# Substitutions in a nanobody against a plasmid maintenance system killer protein

The target was a bacterial plasmid maintenance system killer protein.

Target sequence: MIRSFLDKDTEAVWERKFVKKFGPDLSKTAYRKLVVLNAATTLNDLRVPPGNRLEKLVGDRAGQHSIRINDQWRICFTWDATNADDVEIADYH

Starting nanobody, numbered sequentially along the chain: QLQLVESGGGLVQAGGSMRLSCAASRNIVNYYMGWHRQAPGKQRELVAKIIFTRIFYADSVKGRFTISRDNTKNTVYLQMNSLKVEDTAVYYCAAREIGYSDLYWGQGTQVTVSS

Backbone model:
């Protein structure tokens, strides 16, 4: 389950509020991915659907994982037992 | 663009202490801030990072180094205690804005620990 968001814009997408930075199409797709993240009870649950492209992050994001929203955007998070923390929508270009 | 300037490096005896500073050209509240280091002949490695109240340390520095930030001064610190010769490296400040993937780097400051 999602326990925390890193930033107000990501939390606003979860609350179905308008976020100018993302716009309506990205917000809709990101919300659907957040629902998948919230429903997961293990990290492996996130390998389905395979389009999630679950990835363990490295470097300055060590200790985090990501799932793909689209070619440009990802959801980054930390995972603790059955929960996601510090959930962040990030622009990967 | 965000600019980062490190200071506080120099020569110190083993067992000694040193504090590094990283001044940012703008507000850093919404940035992941971190310290990396590159020892001679080695790859650059993450030493510590901070976002809000969340802190990460590399195992090699846990209990000896403390990262902190002062958002009113747009500055990040690395307090280094119980320094070892193995801590000798160029120390780099790094920043990444929440919601983005690109890193900004400082030019680095040399830390030399003599025995």
């Amino acid at each position: 389950m999602i326990r925390s968001f890193l930033d107000k814009d990501t939390e606003a997408v979860w609350e179905r509020k308008f976020v100018k930075k993302f716009g309506p199409d990205l917000s809709k797709t990101a919300y659907r991915k957040l629902v998948v993240l919230n429903a997961a009870t293990t990290l492996n649950d996130l390998r389905v659907p395979p389009g999630n492209r679950l990835e363990k992050l490295v470097g300055d994001r060590a200790g985090q994982h990501s799932i793909r929203i689209n070619d440009q955007w990802r959801i980054c998070f930390t995972w603790d037992a059955t929960n996601a923390d510090d959930v962040e929508i990030a622009d990967y270009h | 663009q965000l600019q980062l300037v490190e200071s506080g490096g120099g020569l110190v005896q083993a067992g000694g202490s040193m504090r590094l500073s990283c001044a940012a050209s703008r507000n850093i509240v919404n940035y992941y801030m971190g310290w990396h280091r590159q020892a001679p002949g080695k790859q650059r490695e993450l030493v510590a990072k901070i976002i809000f109240t969340r802190i990460f340390y590399a195992d090699s520095v846990k209990g000896r180094f403390t990262i902190s930030r002062d958002n009113t001064k747009n500055t990040v610190y690395l307090q280094m205690n119980s320094l070892k010769v193995e801590d000798t490296a160029v120390y780099y400040c790094a920043a990444r804005e929440i919601g983005y993937s690109d890193l900004y780097w400082g030019q680095g400051t040399q830390v030399t620990v003599s025995s």

All structures and binding effects here are model predictions, and experiments might show otherwise.

## I98L

In the binder's CDR3, I98 rested against target residues L6, D7 and E88. The predicted interaction of the I98L mutant lost much of the starting design's strength. The mutant could not be placed reliably on the target, so its contacts were unknown. Leucine matches isoleucine in size but branches farther from the backbone, suggesting that shape mattered here.

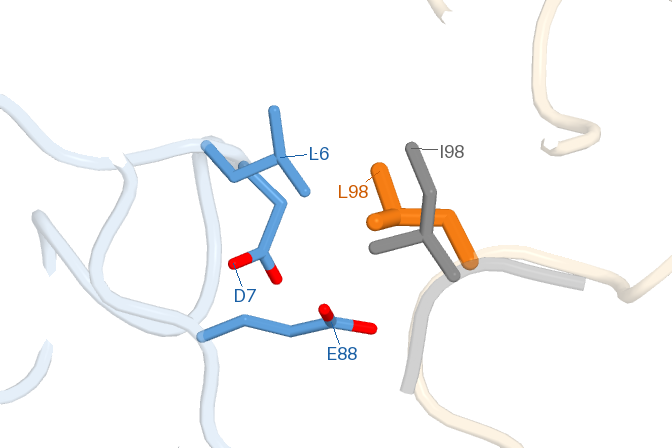
Binder substitution I98L, with the old side chain in gray, the new one in orange and target residues L6, D7 and E88 in blue. Each close-up shows one of several predicted models, with close polar atoms joined by dashes; some don't hold up in repeat predictions, and the text doesn't count them.

## S101G

The binder's S101, also in CDR3, hydrogen-bonded to the backbone of target D91 through both its backbone and its side chain, and touched target Y92. After S101G, predicted affinity was lower than the starting design's. No dependable binding geometry emerged. Glycine removes the hydroxyl group and loosens the backbone, either of which may have unsettled the loop.

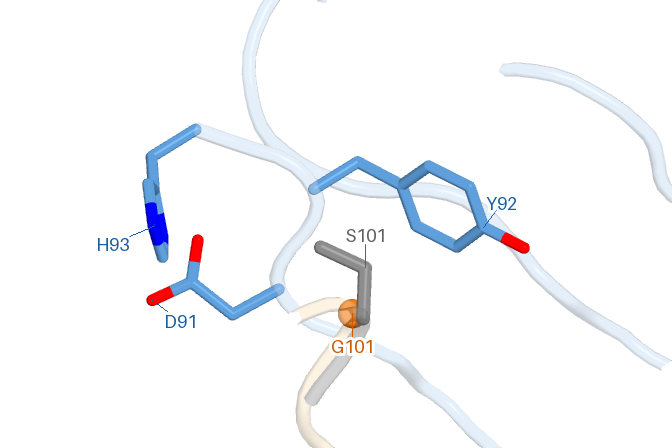
S101G beside target residues D91, Y92 and H93.

## Y32V

In CDR1, the binder's Y32 lay against target L6 and E88 and hydrogen-bonded to target Q64 and E88. The Y32V mutant was built from the starting design and was predicted to be the stronger binder. V32 made no lasting contact with the target. The bulky tyrosine may have crowded its neighbors at a cost greater than its contacts repaid. Y32V was carried forward.

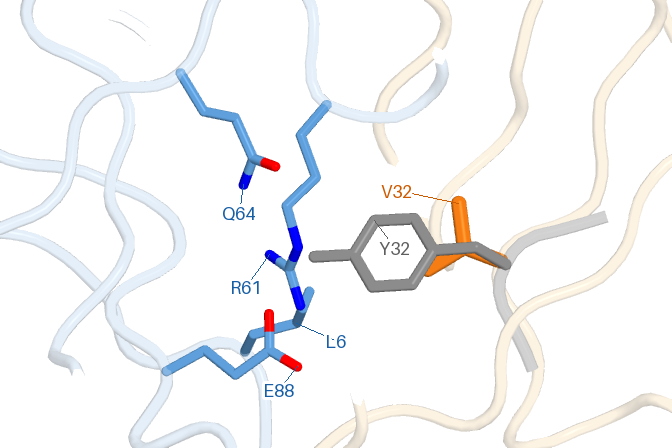
Y32V with target residues L6, R61, Q64 and E88.

## I98L on the Y32V background

With V32 in place, the binder's I98 still touched target L6, D7 and E88. When I98L was compared with the best design so far, the advantage in predicted binding went to the existing design. L98 reached target L6 and D7 but no longer E88, which supported the idea that isoleucine's branching fitted this surface better.

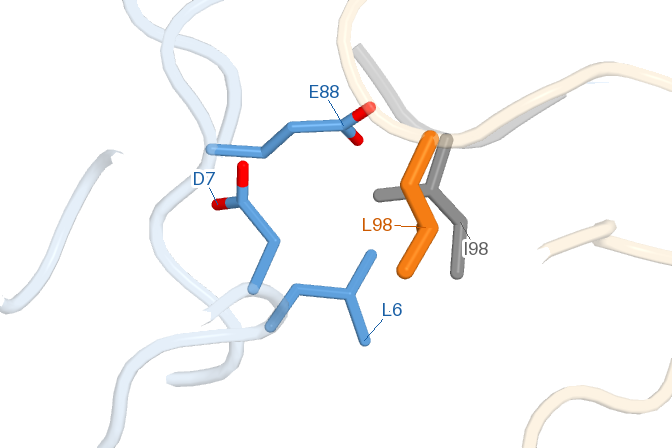
I98L in the Y32V design, near target residues L6, D7 and E88.

## T53D

The binder's T53, in CDR2, had no persistent contact with the target. The T53D mutant was expected to bind more strongly than the best design so far. D53 made no lasting contact either, although the binder's framework residue L46 now met target G59 and D60. The local contacts did not explain the gain, which may have been indirect. The best design so far became Y32V+T53D.

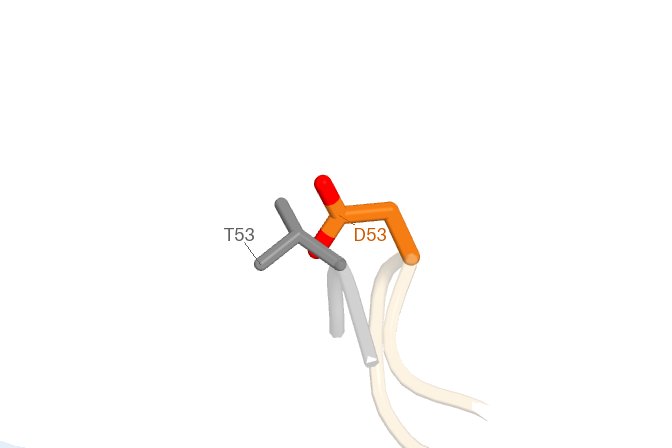
T53D, with no target residue close enough to be drawn.

## I51M

The binder's I51, in CDR2, made a hydrophobic contact with target L6. Placing I51M on the binder brought predicted binding down relative to the best design so far. M51 still touched that leucine, so no lost contact accounted for the decline. The more flexible methionine may have been costlier to hold in place.

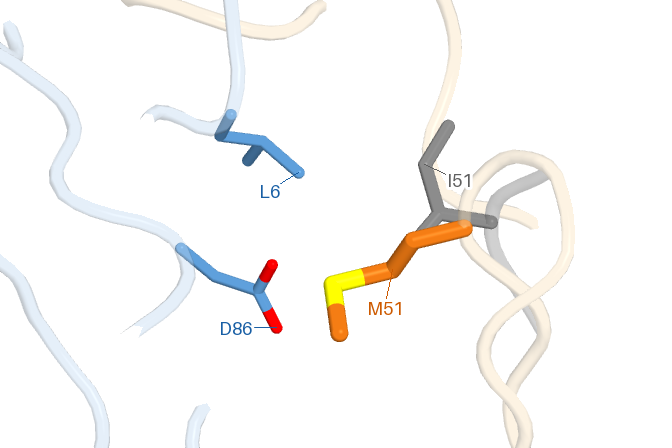
I51M near target residues L6 and D86.

## S101G on the Y32V+T53D background

Here the binder's S101 still hydrogen-bonded to target D91 and leaned on target Y92. The modelled interaction of the S101G mutant lost a great deal of strength against the best design so far.

G101 preserved the bond between the backbones but gave up the side-chain bond and the contact with target Y92. Binder residues L46, F56 and I98 also parted from target G59, A62 and E88, respectively. Serine probably helped to seat the wider interface.

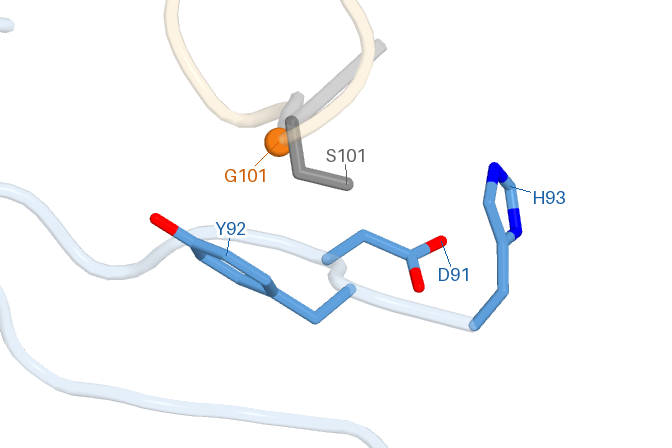
S101G in the Y32V+T53D design, beside target residues D91, Y92 and H93.

## R54S

In CDR2, the binder's R54 lay against target D86 and formed a salt bridge with it. After R54S, computed affinity was far lower than that of the best design so far. The mutant's position on the target was uncertain. Serine is short and neutral, so loss of the charge pair was a likely cause.

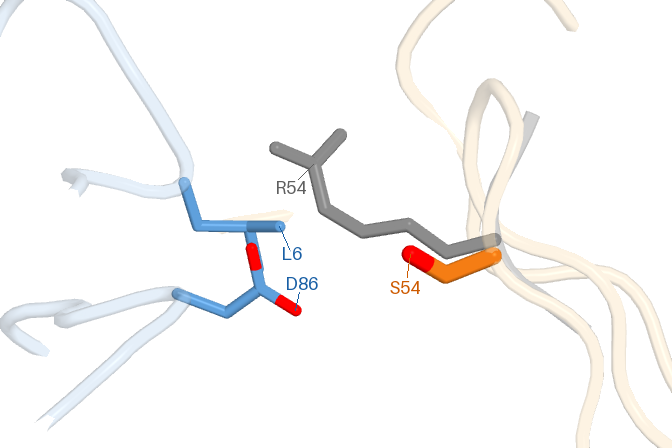
R54S with target residues L6 and D86.

## R54Q

Glutamine, longer than serine, next replaced the binder arginine that paired with target D86. Built from the best design so far, the R54Q mutant was predicted to be much the weaker binder. It too lacked a reliably modelled complex. A fairly long polar side chain apparently could not stand in for the charged arginine.

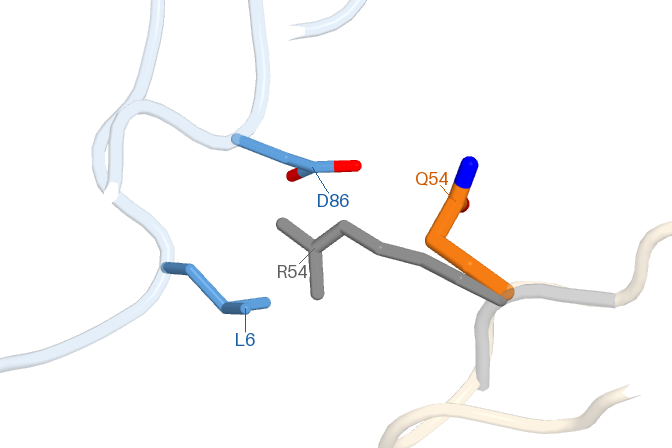
R54Q laid onto the earlier design's pose, with target residues L6 and D86.

## K49H

The binder's K49, in CDR2, donated hydrogen bonds to the target backbone at D60 and A62. Between K49H and the best design so far, predicted binding favored the existing design. H49 only grazed target D60. Its shorter, stiffer side chain probably could not reach the carbonyl groups that lysine had engaged.

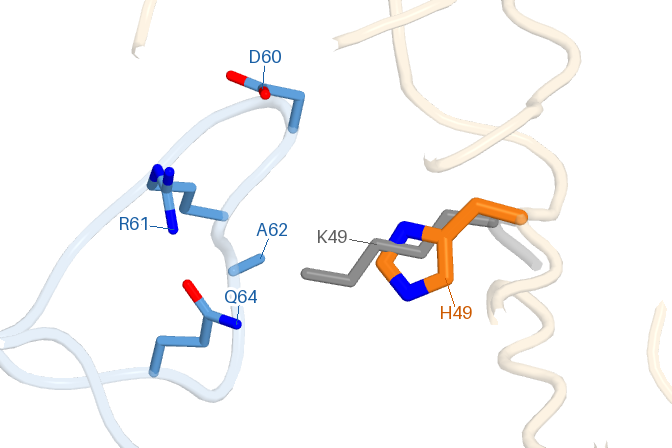
K49H near target residues D60, R61, A62 and Q64.

## G99L

The backbone of the binder's G99, in CDR3, hydrogen-bonded to target E88 and to the backbone of target D91. For the G99L mutant, binding was expected to be far weaker than for the best design so far. No trustworthy arrangement of the two proteins was found. Such a close backbone approach may have left no room for leucine, or required a conformation that favors glycine.

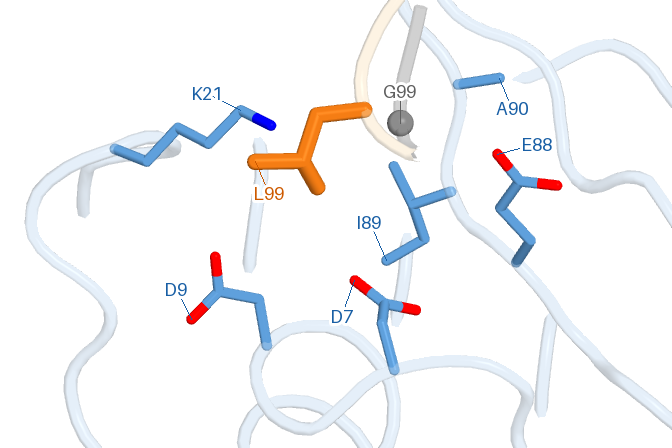
G99L overlaid on the earlier design's pose, among target residues D7, D9, K21, E88, I89 and A90.

## R96D

In CDR3, the binder's R96 formed salt bridges with target D60 and E88 while lying against the like-charged target R61. R96D on the binder sent predicted binding sharply down from the best design so far. The new contacts could not be assigned with confidence. Aspartate presumably faced repulsion from the two target acids, outweighing any attraction to target R61.

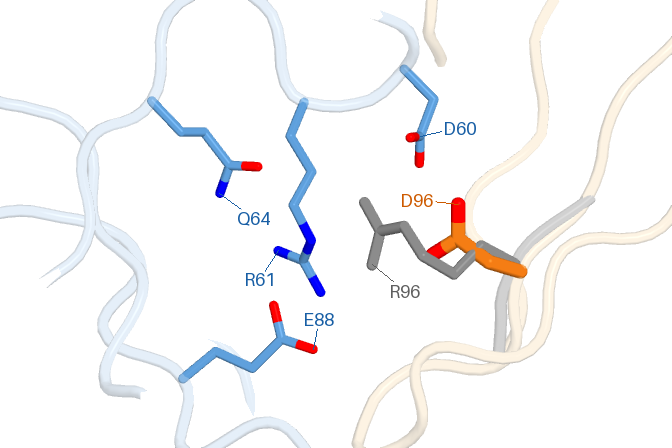
R96D laid onto the earlier design's pose, with target residues D60, R61, Q64 and E88.

## R54H

The binder's R54, salt-bridged to target D86, was changed to histidine. The predicted interaction of the R54H mutant fell far short of that of the best design so far.

H54 touched and hydrogen-bonded to target D86 but formed no salt bridge. Elsewhere, binder F56 gained contact with target G63, and binder L46 left target G59. Histidine is mostly neutral at physiological pH, so this result, like those for serine and glutamine, pointed to a need for arginine's charge and reach.

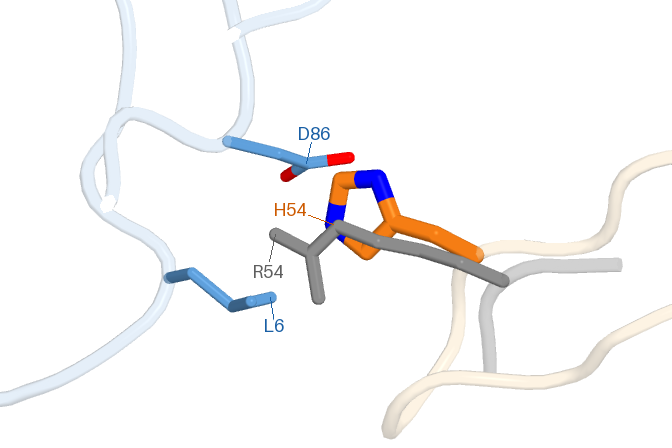
R54H beside target residues L6 and D86.

## Y100D

The binder's Y100, in CDR3, rested on target K21, and its backbone hydrogen-bonded to target R61. After Y100D, predicted affinity was higher than that of the best design so far.

D100 kept the backbone bond and exchanged the contact with target K21 for a hydrogen bond to target H93. Binder R54 and F56 gained contacts with target L6 and G63, respectively, while binder L46 lost target G59. A small, acidic hydrogen-bond acceptor may have suited these polar, partly basic surroundings better than a large ring. The best design so far became Y32V+T53D+Y100D.

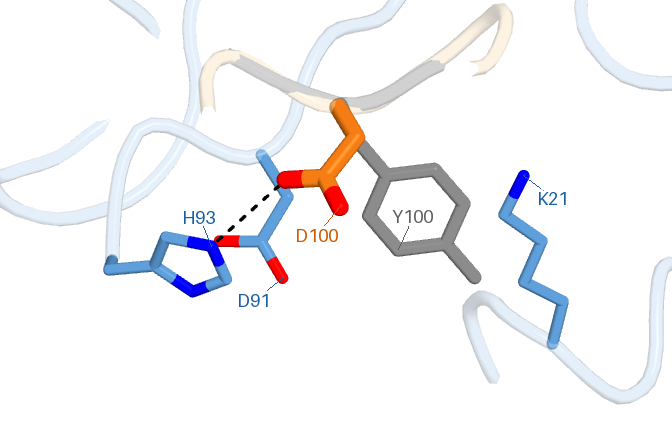
Y100D with target residues K21, D91 and H93.

## L103K

The binder's L103, in CDR3, sat against target D60. The L103K mutant was made from the best design so far and was modelled as by far the weaker binder.

K103 kept the contact and added a salt bridge to target D60. However, binder F52 and R54 lost touch with target L6, and binder F56 with target G63. The new charge pair may have shifted the nanobody at the expense of CDR2 packing.

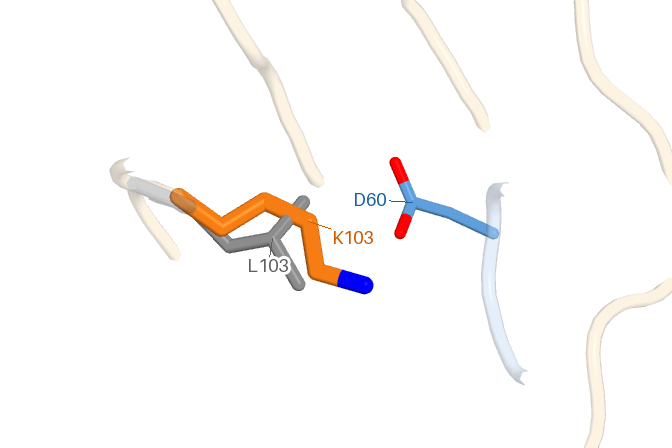
L103K next to target residue D60.

## R96N

Neutral asparagine replaced the binder's R96, which bridged target D60 and E88 alongside target R61. In predicted binding, the best design so far held a large advantage over R96N. The mutant's binding mode remained unresolved. Since neutral and acidic replacements both fared badly, loss of the salt bridges seemed a likelier shared cause than repulsion alone.

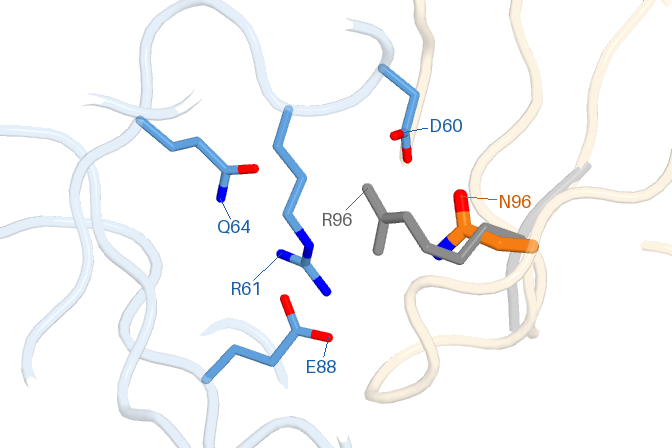
R96N overlaid on the earlier design's pose, with target residues D60, R61, Q64 and E88.

## F52W

In CDR2, the binder's F52 lay against target L6. The F52W mutant was expected to bind more weakly than the best design so far. W52 still touched target L6, but the neighboring binder residue I51 no longer did. The larger ring may have kept the two side chains from sharing that leucine.

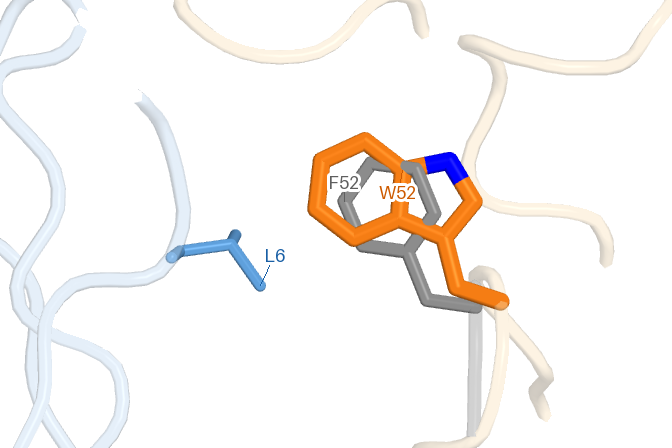
F52W beside target residue L6.

## Y32V+T53D+Y100D

The best design overall carried Y32V+T53D+Y100D. It was predicted to bind far more strongly than the starting nanobody, and its interface was modelled with confidence.

Final sequence: QLQLVESGGGLVQAGGSMRLSCAASRNIVNYVMGWHRQAPGKQRELVAKIIFDRIFYADSVKGRFTISRDNTKNTVYLQMNSLKVEDTAVYYCAAREIGDSDLYWGQGTQVTVSS

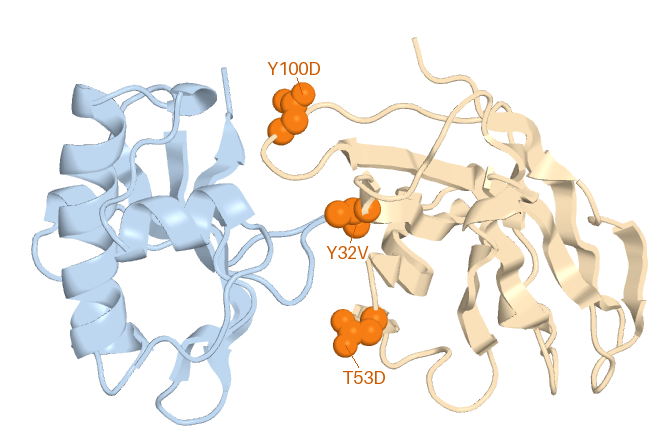
The whole final complex, with the target in pale blue, the binder in pale orange and the side chains of Y32V+T53D+Y100D as orange spheres.

## What this target wants from a binder

The predictions favored long, positive binder side chains at specific sites: R54 for target D86, R96 for target D60 and E88, and K49 for the target backbone at D60 and A62. Around target L6, they favored the hydrophobic shapes of binder I51, F52 and I98. In CDR3, they favored G99 and S101 hydrogen-bonded to the backbone of target D91, with aspartate at position 100 reaching target H93. Valine was preferred to tyrosine at binder position 32, and aspartate to threonine at 53, although neither preferred residue made a lasting contact.

The changes to avoid, by the same predictions, were shortening and neutralizing the basic side chains, adding bulk at binder position 99, removing the serine side chain at 101, and reshaping the hydrophobic cluster, even conservatively. Lysine at 103 was also disfavored despite its new salt bridge, so an added contact had to be weighed against its effect on the rest of the interface.